Sequence changes in a minibinder against a Corallococcus sicarius cellulase

The target is a cellulase from Corallococcus sicarius, possibly a single domain of it.

Target sequence: MTTALAMPASKRSSAAPLREPSDFNSGTSFTCNTKQPWAMNNTLSYGFAAASLAGKSESDVTCACYALKFTSGAVNGQTFVAQVINASMGAGSGENRFDLMIPGGGVGIFNGCQSQWRAPSDGWGARYGGVSSQSQCSQLPTQLQAGCNWRFGWFKNADNPTVTYRRVKCPAEIIARSVCKRKDE

Starting binder sequence: MLEIPDPNASARYLGRRPLSDDPDRIVDVYEVTLERDGRRDVFKVKVDVETGEIYPWSFSQTIRATEE

The two are predicted to dock like this:
């Protein structure tokens, strides 16, 4: 069997995309990935996302960072700086969107967490929706609990809030965790 | 070929392409629609052509965005 394995990133160009999480035994599931969000202060968090941005290819956005300023819900006015780490879908309906990597959501149709984490067959919590309260985050593997707690704390359990965004230089703290830095920064 | 184990979900094939960060890995891309509890969720699923591995999207946050 031939498997394309992720290699440790040492350098990246604007045309060289990041590695898929599954290449590091982490899978591409956003609900059980070790690339997870964390708070810097009450109004700023860092983390990871997929992005589909009008007029941009996957290579244009891979490993780029965007400051997302929330414009709806309880998180209105808070900022999330996300590195796009290769879940980009390419041009879609023309709508700009980000899909945030946050542990503790539902596994949905395909349980991508079972082989890596020995998750229950329906995942942690409900198959659709995942854990429903912060106390349920203790059901996750220890490595994923911080991001699950972040969802209920800093993120206030928001449900698909809207944002404005702009491209920013990736903070060193994000690059240290992803090991992905664009050449054009 | 993607099998859908949920009767409330369906898939539409979108095409075959290499992964952006590993061009030696070729995937089939499907658009999956799930209708449950009065909600419609649309997301993409990639299937590794060589190994059959499914790279599912989670149902985390889908954030609509406006450029500043």
């Amino acid at each position: 069997m031939t498997t394309a394995l992720a290699m440790p990133a040492s350098k990246r160009s604007s045309a060289a995309p990041l590695r898929e999480p599954s290449d590091f035994n982490s899978g591409t599931s956003f609900t059980c990935n070790t690339k997870q969000p964390w708070a810097m202060n009450n109004t700023l968090s860092y983390g990871f996302a997929a992005a589909s941005l009008a007029g941009k290819s996957e290579s244009d956005v891979t490993c780029a960072c965007y400051a997302l300023k929330f414009t709806s819900g309880a998180v209105n006015g808070q900022t999330f700086v996300a590195q796009v780490i290769n879940a980009s879908m390419g041009a879609g309906s023309g709508e700009n969107r980000f899909d945030l990597m946050i542990p503790g959501g539902g596994v949905g149709i395909f349980n991508g967490c079972q082989s890596q984490w020995r998750a229950p067959s329906d995942g942690w919590g409900a198959r659709y929706g995942g854990v429903s309260s912060q106390s349920q985050c203790s059901q996750l593997p220890t490595q994923l609990q911080a991001g699950c707690n972040w969802r209920f704390g800093w993120f206030k359990n928001a449900d698909n809030p809207t944002v404005t965004y702009r491209r920013v230089k990736c903070p060193a703290e994000i690059i240290a965790r992803s090991v992905c830095k664009r050449k054009d920064e | 070929m993607l099998e859908i184990p949920d009767p409330n979900a369906s898939a539409r094939y979108l095409g075959r392409r290499p992964l952006s960060d590993d061009p030696d890995r070729i995937v089939d891309v499907y658009e999956v629609t799930l209708e449950r509890d009065g909600r419609r969720d649309v997301f993409k699923v990639k299937v590794d052509v060589e190994t059959g591995e499914i790279y599912p999207w989670s149902f985390s946050q889908t954030i609509r965005a406006t450029e500043e």

All structures and binding outcomes described here are computational estimates, and none has been measured.

Step 1 makes the changes V32I and W57F in the starting binder, and predicted affinity is about the same. Binder Val32 only grazes target Ile109, whereas Ile32 rests against target Phe110. The smaller ring at binder position 57 keeps the tryptophan's contacts with target Phe30 and Asp99 but gives up Ala50 and Met89. The gain and the loss may offset each other, and the starting design remains the current lead.

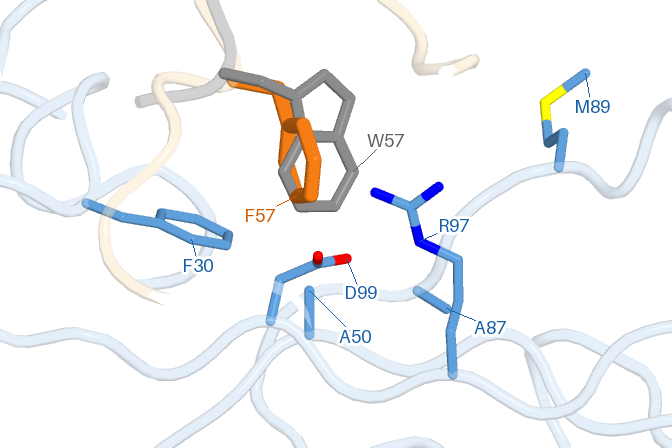
W57F near target Phe30, Ala50, Met89 and Asp99, with the old side chain in gray, the new one in orange and target residues in blue. Dashes in these pictures mark polar contacts in a single prediction; only those that persist from model to model count as bonds in the text.

Step 2 introduces I63L and E67P, giving higher predicted affinity. Both lie in the binder's fifth strand, which pairs with the target through backbone hydrogen bonds. Leu63 keeps the backbone bond to target Phe98 and still sits among target Leu100, Asn160, Pro161 and Val163, while Pro67 lies against target Tyr165 as the glutamate did. Leucine may fit this largely nonpolar site better, or proline may restrain the strand's end, but their effects cannot be separated. Both are carried forward.

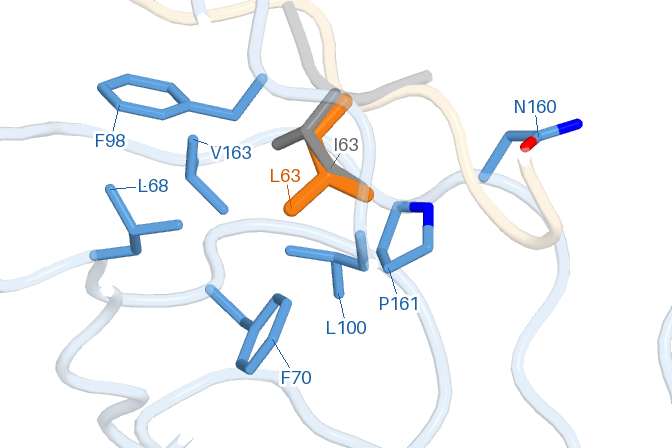
I63L among target Phe98, Leu100, Asn160, Pro161 and Val163.

Step 3 combines S60Q and L63R, and predicted affinity is much lower. In the current lead, binder Ser60 touches target Ile102 from a loop, and binder Leu63 occupies the site around target Leu100 and Val163. The variant cannot be placed reliably on the target, so its contacts are unknown. Burying a charged arginine in nonpolar surroundings is a plausible cause, although Gln60 may contribute. Neither change is kept.

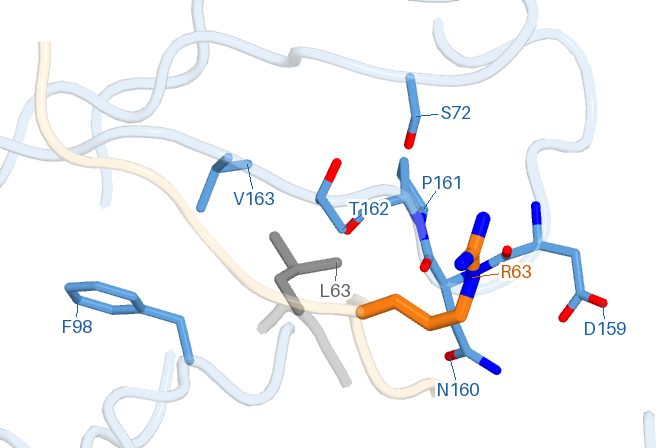
L63R, overlaid on the earlier design's pose, with target Phe98, Asn160, Pro161 and Val163.

With S20V, D21L, Y55R and W57P in step 4, predicted affinity is higher. In one binder loop, Val20 trades the serine's hydrogen bond to target Glu58 for packing against Glu58 and Ser59, and Leu21 meets target Thr62 where the aspartate met target Arg19. In the fourth strand, Arg55 loses the tyrosine's contacts with target Asn25 and Ser26 and only brushes Thr28. Binder Pro57 lacks the tryptophan's hydrogen bond to the backbone of target Phe110, but lies against target Thr28, Ser29, Phe110 and Gly112. Added nonpolar packing may outweigh the lost bonds, though no single change can be credited. All four enter the current lead.

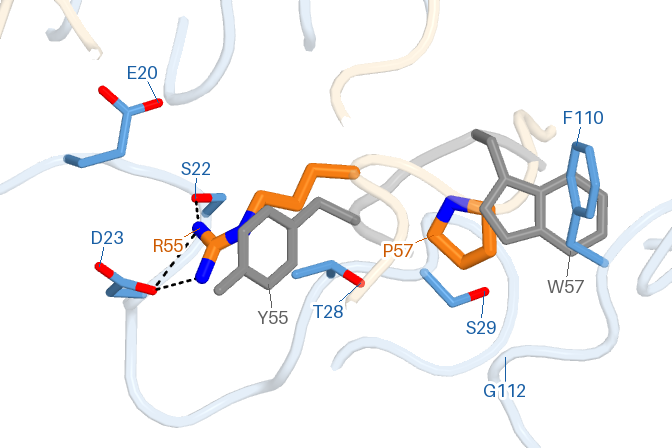
W57P and Y55R beside target Thr28, Ser29, Phe110 and Gly112.

Step 5 tests L63Q alone and yields lower predicted affinity. Binder Gln63 retains the backbone bond to target Phe98 and contact with Leu100 and Val163, but no longer packs against target Asn160 or Pro161. Because the change is isolated, it suggests that this site prefers a hydrocarbon side chain to a polar amide, even with strand pairing intact. The binder keeps Leu63.

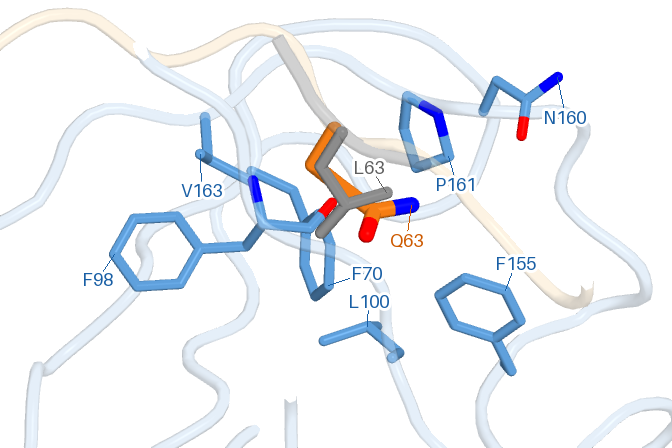
L63Q with target Phe98, Leu100, Asn160, Pro161 and Val163.

In step 6, R39M leaves predicted affinity essentially unchanged. Arg39, in the binder's third strand, makes only glancing contact with target Asp159 and Asn160, and Met39 has no consistent partner. A salt bridge appears between binder Asp41 and target Arg97 without evident benefit. Position 39 seems peripheral, and the change is not kept.

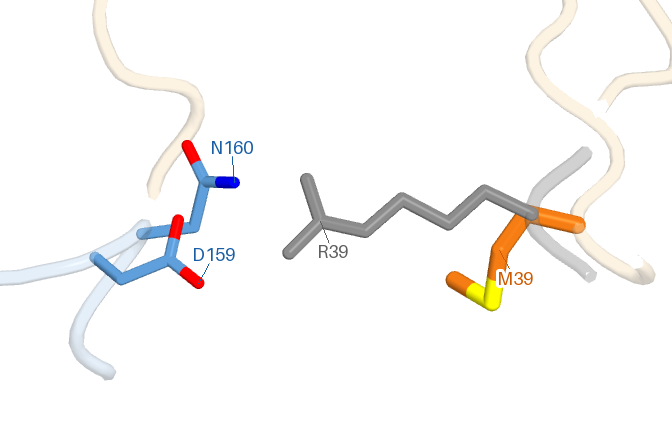
R39M near target Asp159 and Asn160.

Step 7 pairs K44L with T62I, and predicted affinity comes out higher. In the binder's third strand, Lys44 touches only target Met89, whereas Leu44 spreads across the target loop from Ala87 to Gly90. In the fifth strand, Ile62 gives up the threonine's hydrogen bond to target Asp99 but keeps its packing against target Arg97 and its backbone bond to Asn160. Broader coverage of the loop is a reasonable explanation, although neither change is tested alone. Both are retained.

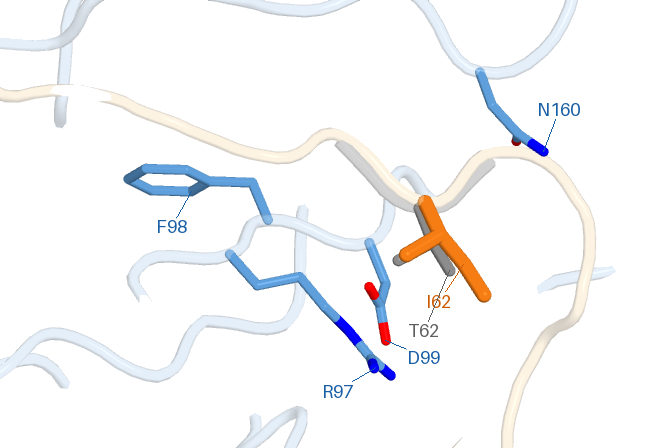
T62I alongside target Arg97, Phe98, Asp99 and Asn160.

Step 8, E53S with I62E, gives far lower predicted affinity. Binder position 53 scarcely reaches the target with either side chain. Binder Glu62 forms a salt bridge with target Arg97, but also brings its negative charge close to target Asp99. That repulsion, together with the cost of stripping water from a carboxylate, probably exceeds what the salt bridge provides. The current lead stands.

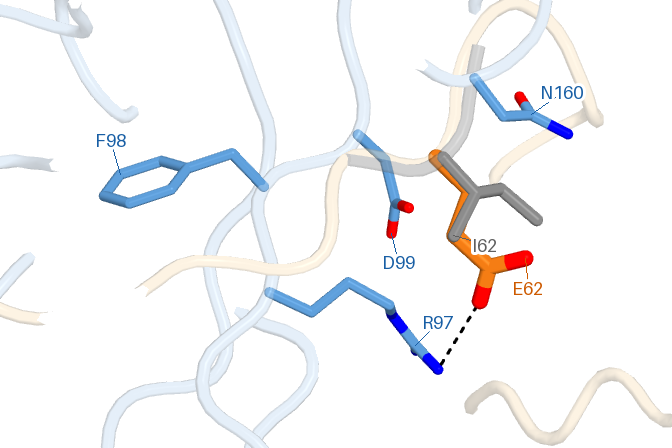
I62E alongside target Arg97, Phe98, Asp99 and Asn160.

F59L and L63D follow in step 9, and predicted affinity is much lower. Binder Leu59 touches target Tyr128, where the phenylalanine touched Gly108. Binder Asp63 loses the backbone bond to target Phe98 and nearly all the leucine's packing. The binder shifts, and its Ile62 takes over the bond to target Phe98 and the contact with Leu100, as though the site rejects a charge in favor of the nearest nonpolar residue. Both changes are discarded.

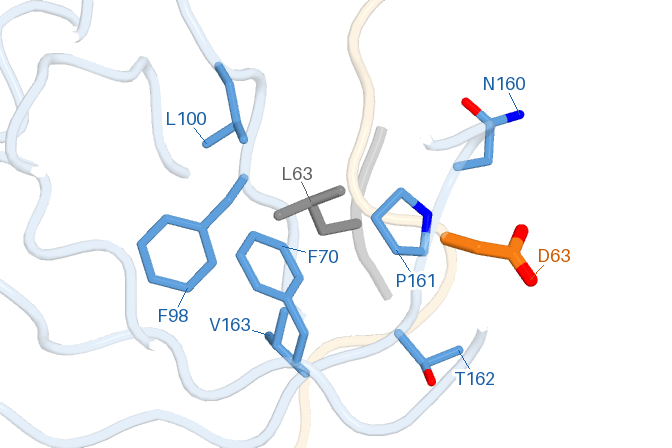
L63D with target Phe98, Leu100, Asn160, Pro161 and Val163.

Step 10 makes the single change P56H, and predicted affinity is higher. Pro56, in a binder loop, contacts target Phe110 and Gly112, while His56 contacts only Phe110, so the local contacts do not explain the gain. Removing proline may let the binder settle differently. Its Ile4, Leu21 and Pro57 now reach target Phe110, Phe24 and Ser88, respectively, although some other contacts lapse. His56 joins the current lead.

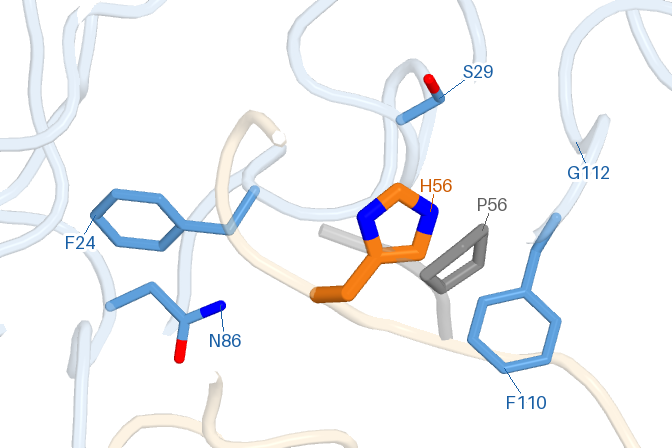
P56H near target Phe24, Ser29, Phe110 and Gly112.

For I4F, in step 11, predicted affinity is far lower. Both side chains contact target Phe110 from the binder's N-terminal loop, but with Phe4 present, binder Pro5 and Phe59 lose their own contacts with that ring. The larger aromatic group probably crowds a cluster of binder residues that share one target side chain. Ile4 stays in the binder.

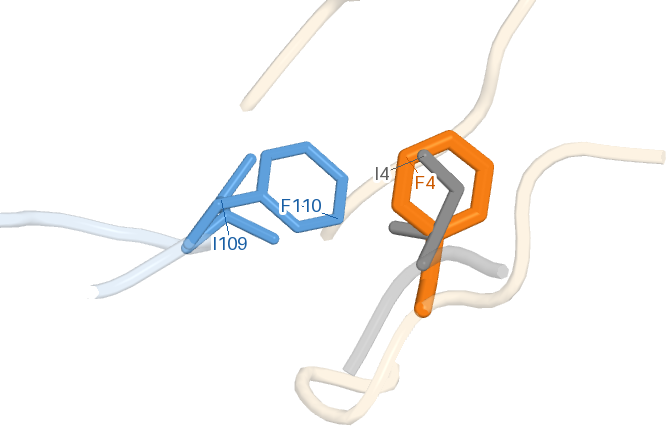
I4F beside target Ile109 and Phe110.

Step 12 introduces L44F, with much lower predicted affinity. In the current lead, binder Leu44 makes a backbone-to-backbone hydrogen bond with target Ser88 and rests against Met89 and Gly90. Phe44 preserves the packing but loses the bond, and binder Gln61 also loses its backbone bond to target Asn160. A rigid ring may hold the two backbones apart. The change is dropped.

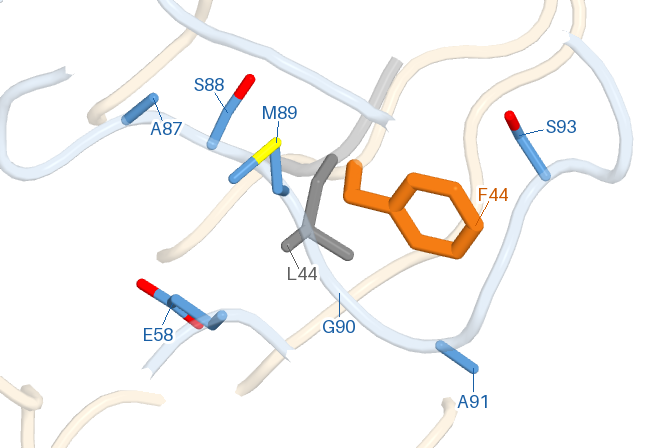
L44F against target Ala87, Ser88, Met89 and Gly90.

Step 13 combines L44M and E53R, and predicted affinity is lower. Binder Met44 keeps the backbone bond to target Ser88 and the contact with Met89, exchanging target Gly90 for Ala87. Binder Glu53 lies against target Thr28 in the current lead, whereas Arg53 only skims target Gly27. Flexible methionine may be easier to accommodate than phenylalanine, but either change could account for the decline, and neither is adopted.

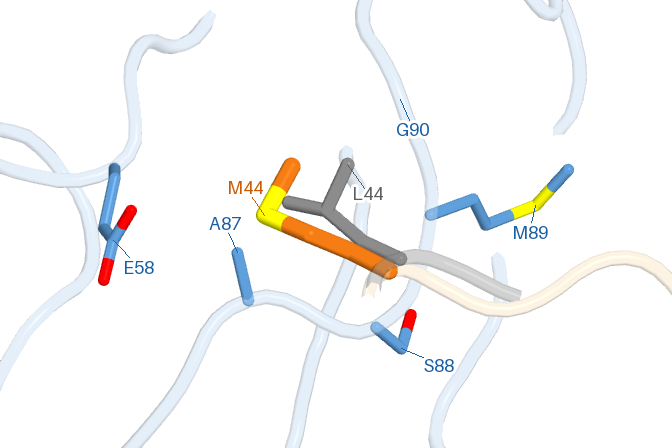
L44M against target Ala87, Ser88, Met89 and Gly90.

With D6L, R39S, F59W and L63D in step 14, predicted affinity is far lower. In the current lead, binder Asp6 hydrogen-bonds to target Tyr128, binder Phe59 covers target Gly108 to Phe110, and binder Arg39 is marginal. No dependable binding arrangement emerges for the variant. Aspartate in place of the well-packed Leu63 is the likeliest cause given step 9, though it is not isolated in either step. None of the four is kept.

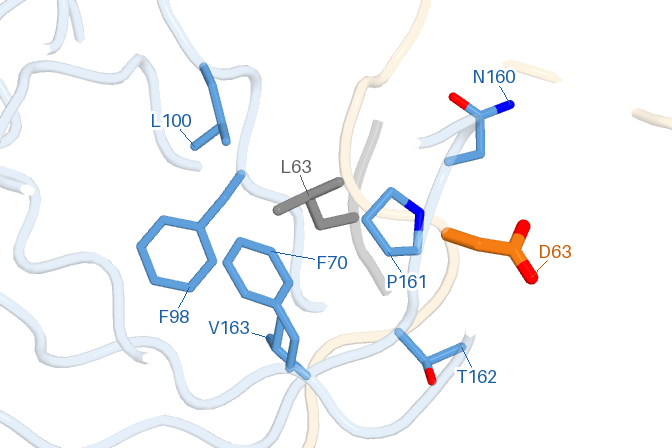
L63D among target Phe70, Phe98, Leu100, Pro161 and Val163.

Step 15 makes F43Y and S58F, resulting in lower predicted affinity. Binder Tyr43 reaches target Ile109, where the phenylalanine had only slight contacts elsewhere. Binder Phe58 leaves the serine's partner, target Phe30, for target Gly106, Val107, Gly108 and Tyr128. Meanwhile binder Pro57 loses target Ser88 and Asp99, and binder Leu21 loses target Cys63. The added bulk may gain its contacts at the expense of the existing fit. The current lead is unchanged.

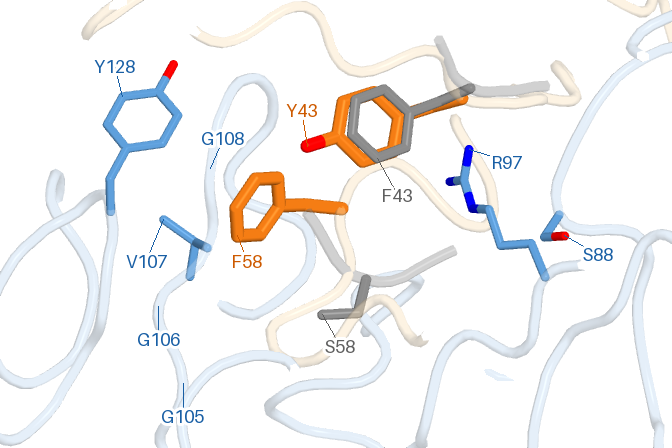
S58F and F43Y with target Ser88, Arg97, Gly106, Val107, Gly108 and Tyr128.

Step 16 pairs K46H with R64M, and predicted affinity is much lower. Binder Lys46 forms a salt bridge with target Glu58 and a hydrogen bond with target Asn86, both of which the shorter histidine hardly reaches. Binder Met64 keeps the backbone bond to target Val163, but replaces the arginine's salt bridge to target Glu95 with simple packing. Losing both charge pairs probably explains the outcome, in unknown proportions. Neither change is carried forward.

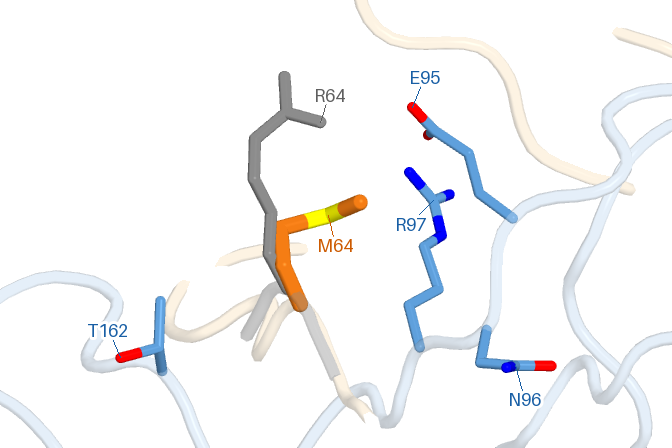
R64M near target Glu95, Asn96, Arg97 and Thr162.

The best design overall is the one from step 10, with much higher predicted affinity than the start. It carries S20V, D21L, K44L, Y55R, P56H, W57P, T62I, I63L and E67P.

Final binder sequence: MLEIPDPNASARYLGRRPLVLDPDRIVDVYEVTLERDGRRDVFLVKVDVETGEIRHPSFSQILRATPE

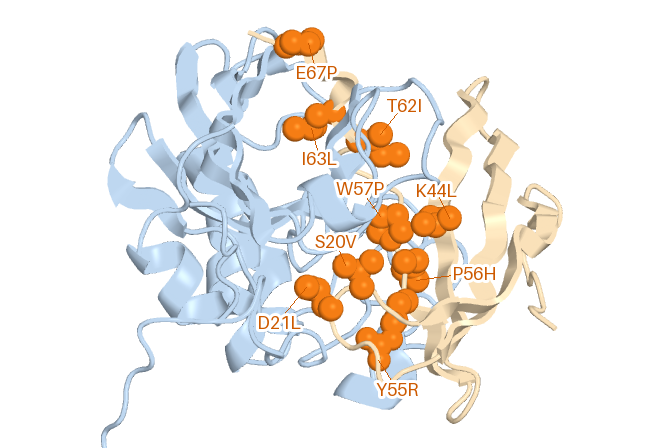
The whole final complex, with the target in pale blue, the binder in pale orange and side chains that differ from the start as orange spheres.

The predictions favor a binder whose residues 61 to 68 pair with the target backbone at Asn96, Phe98, Leu100, Val163 and Tyr165. Binder position 63 is best served by an aliphatic side chain such as leucine, and position 62 by an uncharged one such as isoleucine beside target Arg97 and Asp99. They also favor leucine at binder position 44 against the target's Met89 loop, and binder Ile4 and His56 around target Phe110. Binder Val20, Leu21, Pro57 and Pro67 are supported only as parts of combined changes, as are the positive charges at 46 and 64 facing target Glu58 and Glu95. The predictions disfavor polar or charged residues at binder position 63, aromatic rings at 4 and 44, and probably an acid at 62 or added bulk at 58.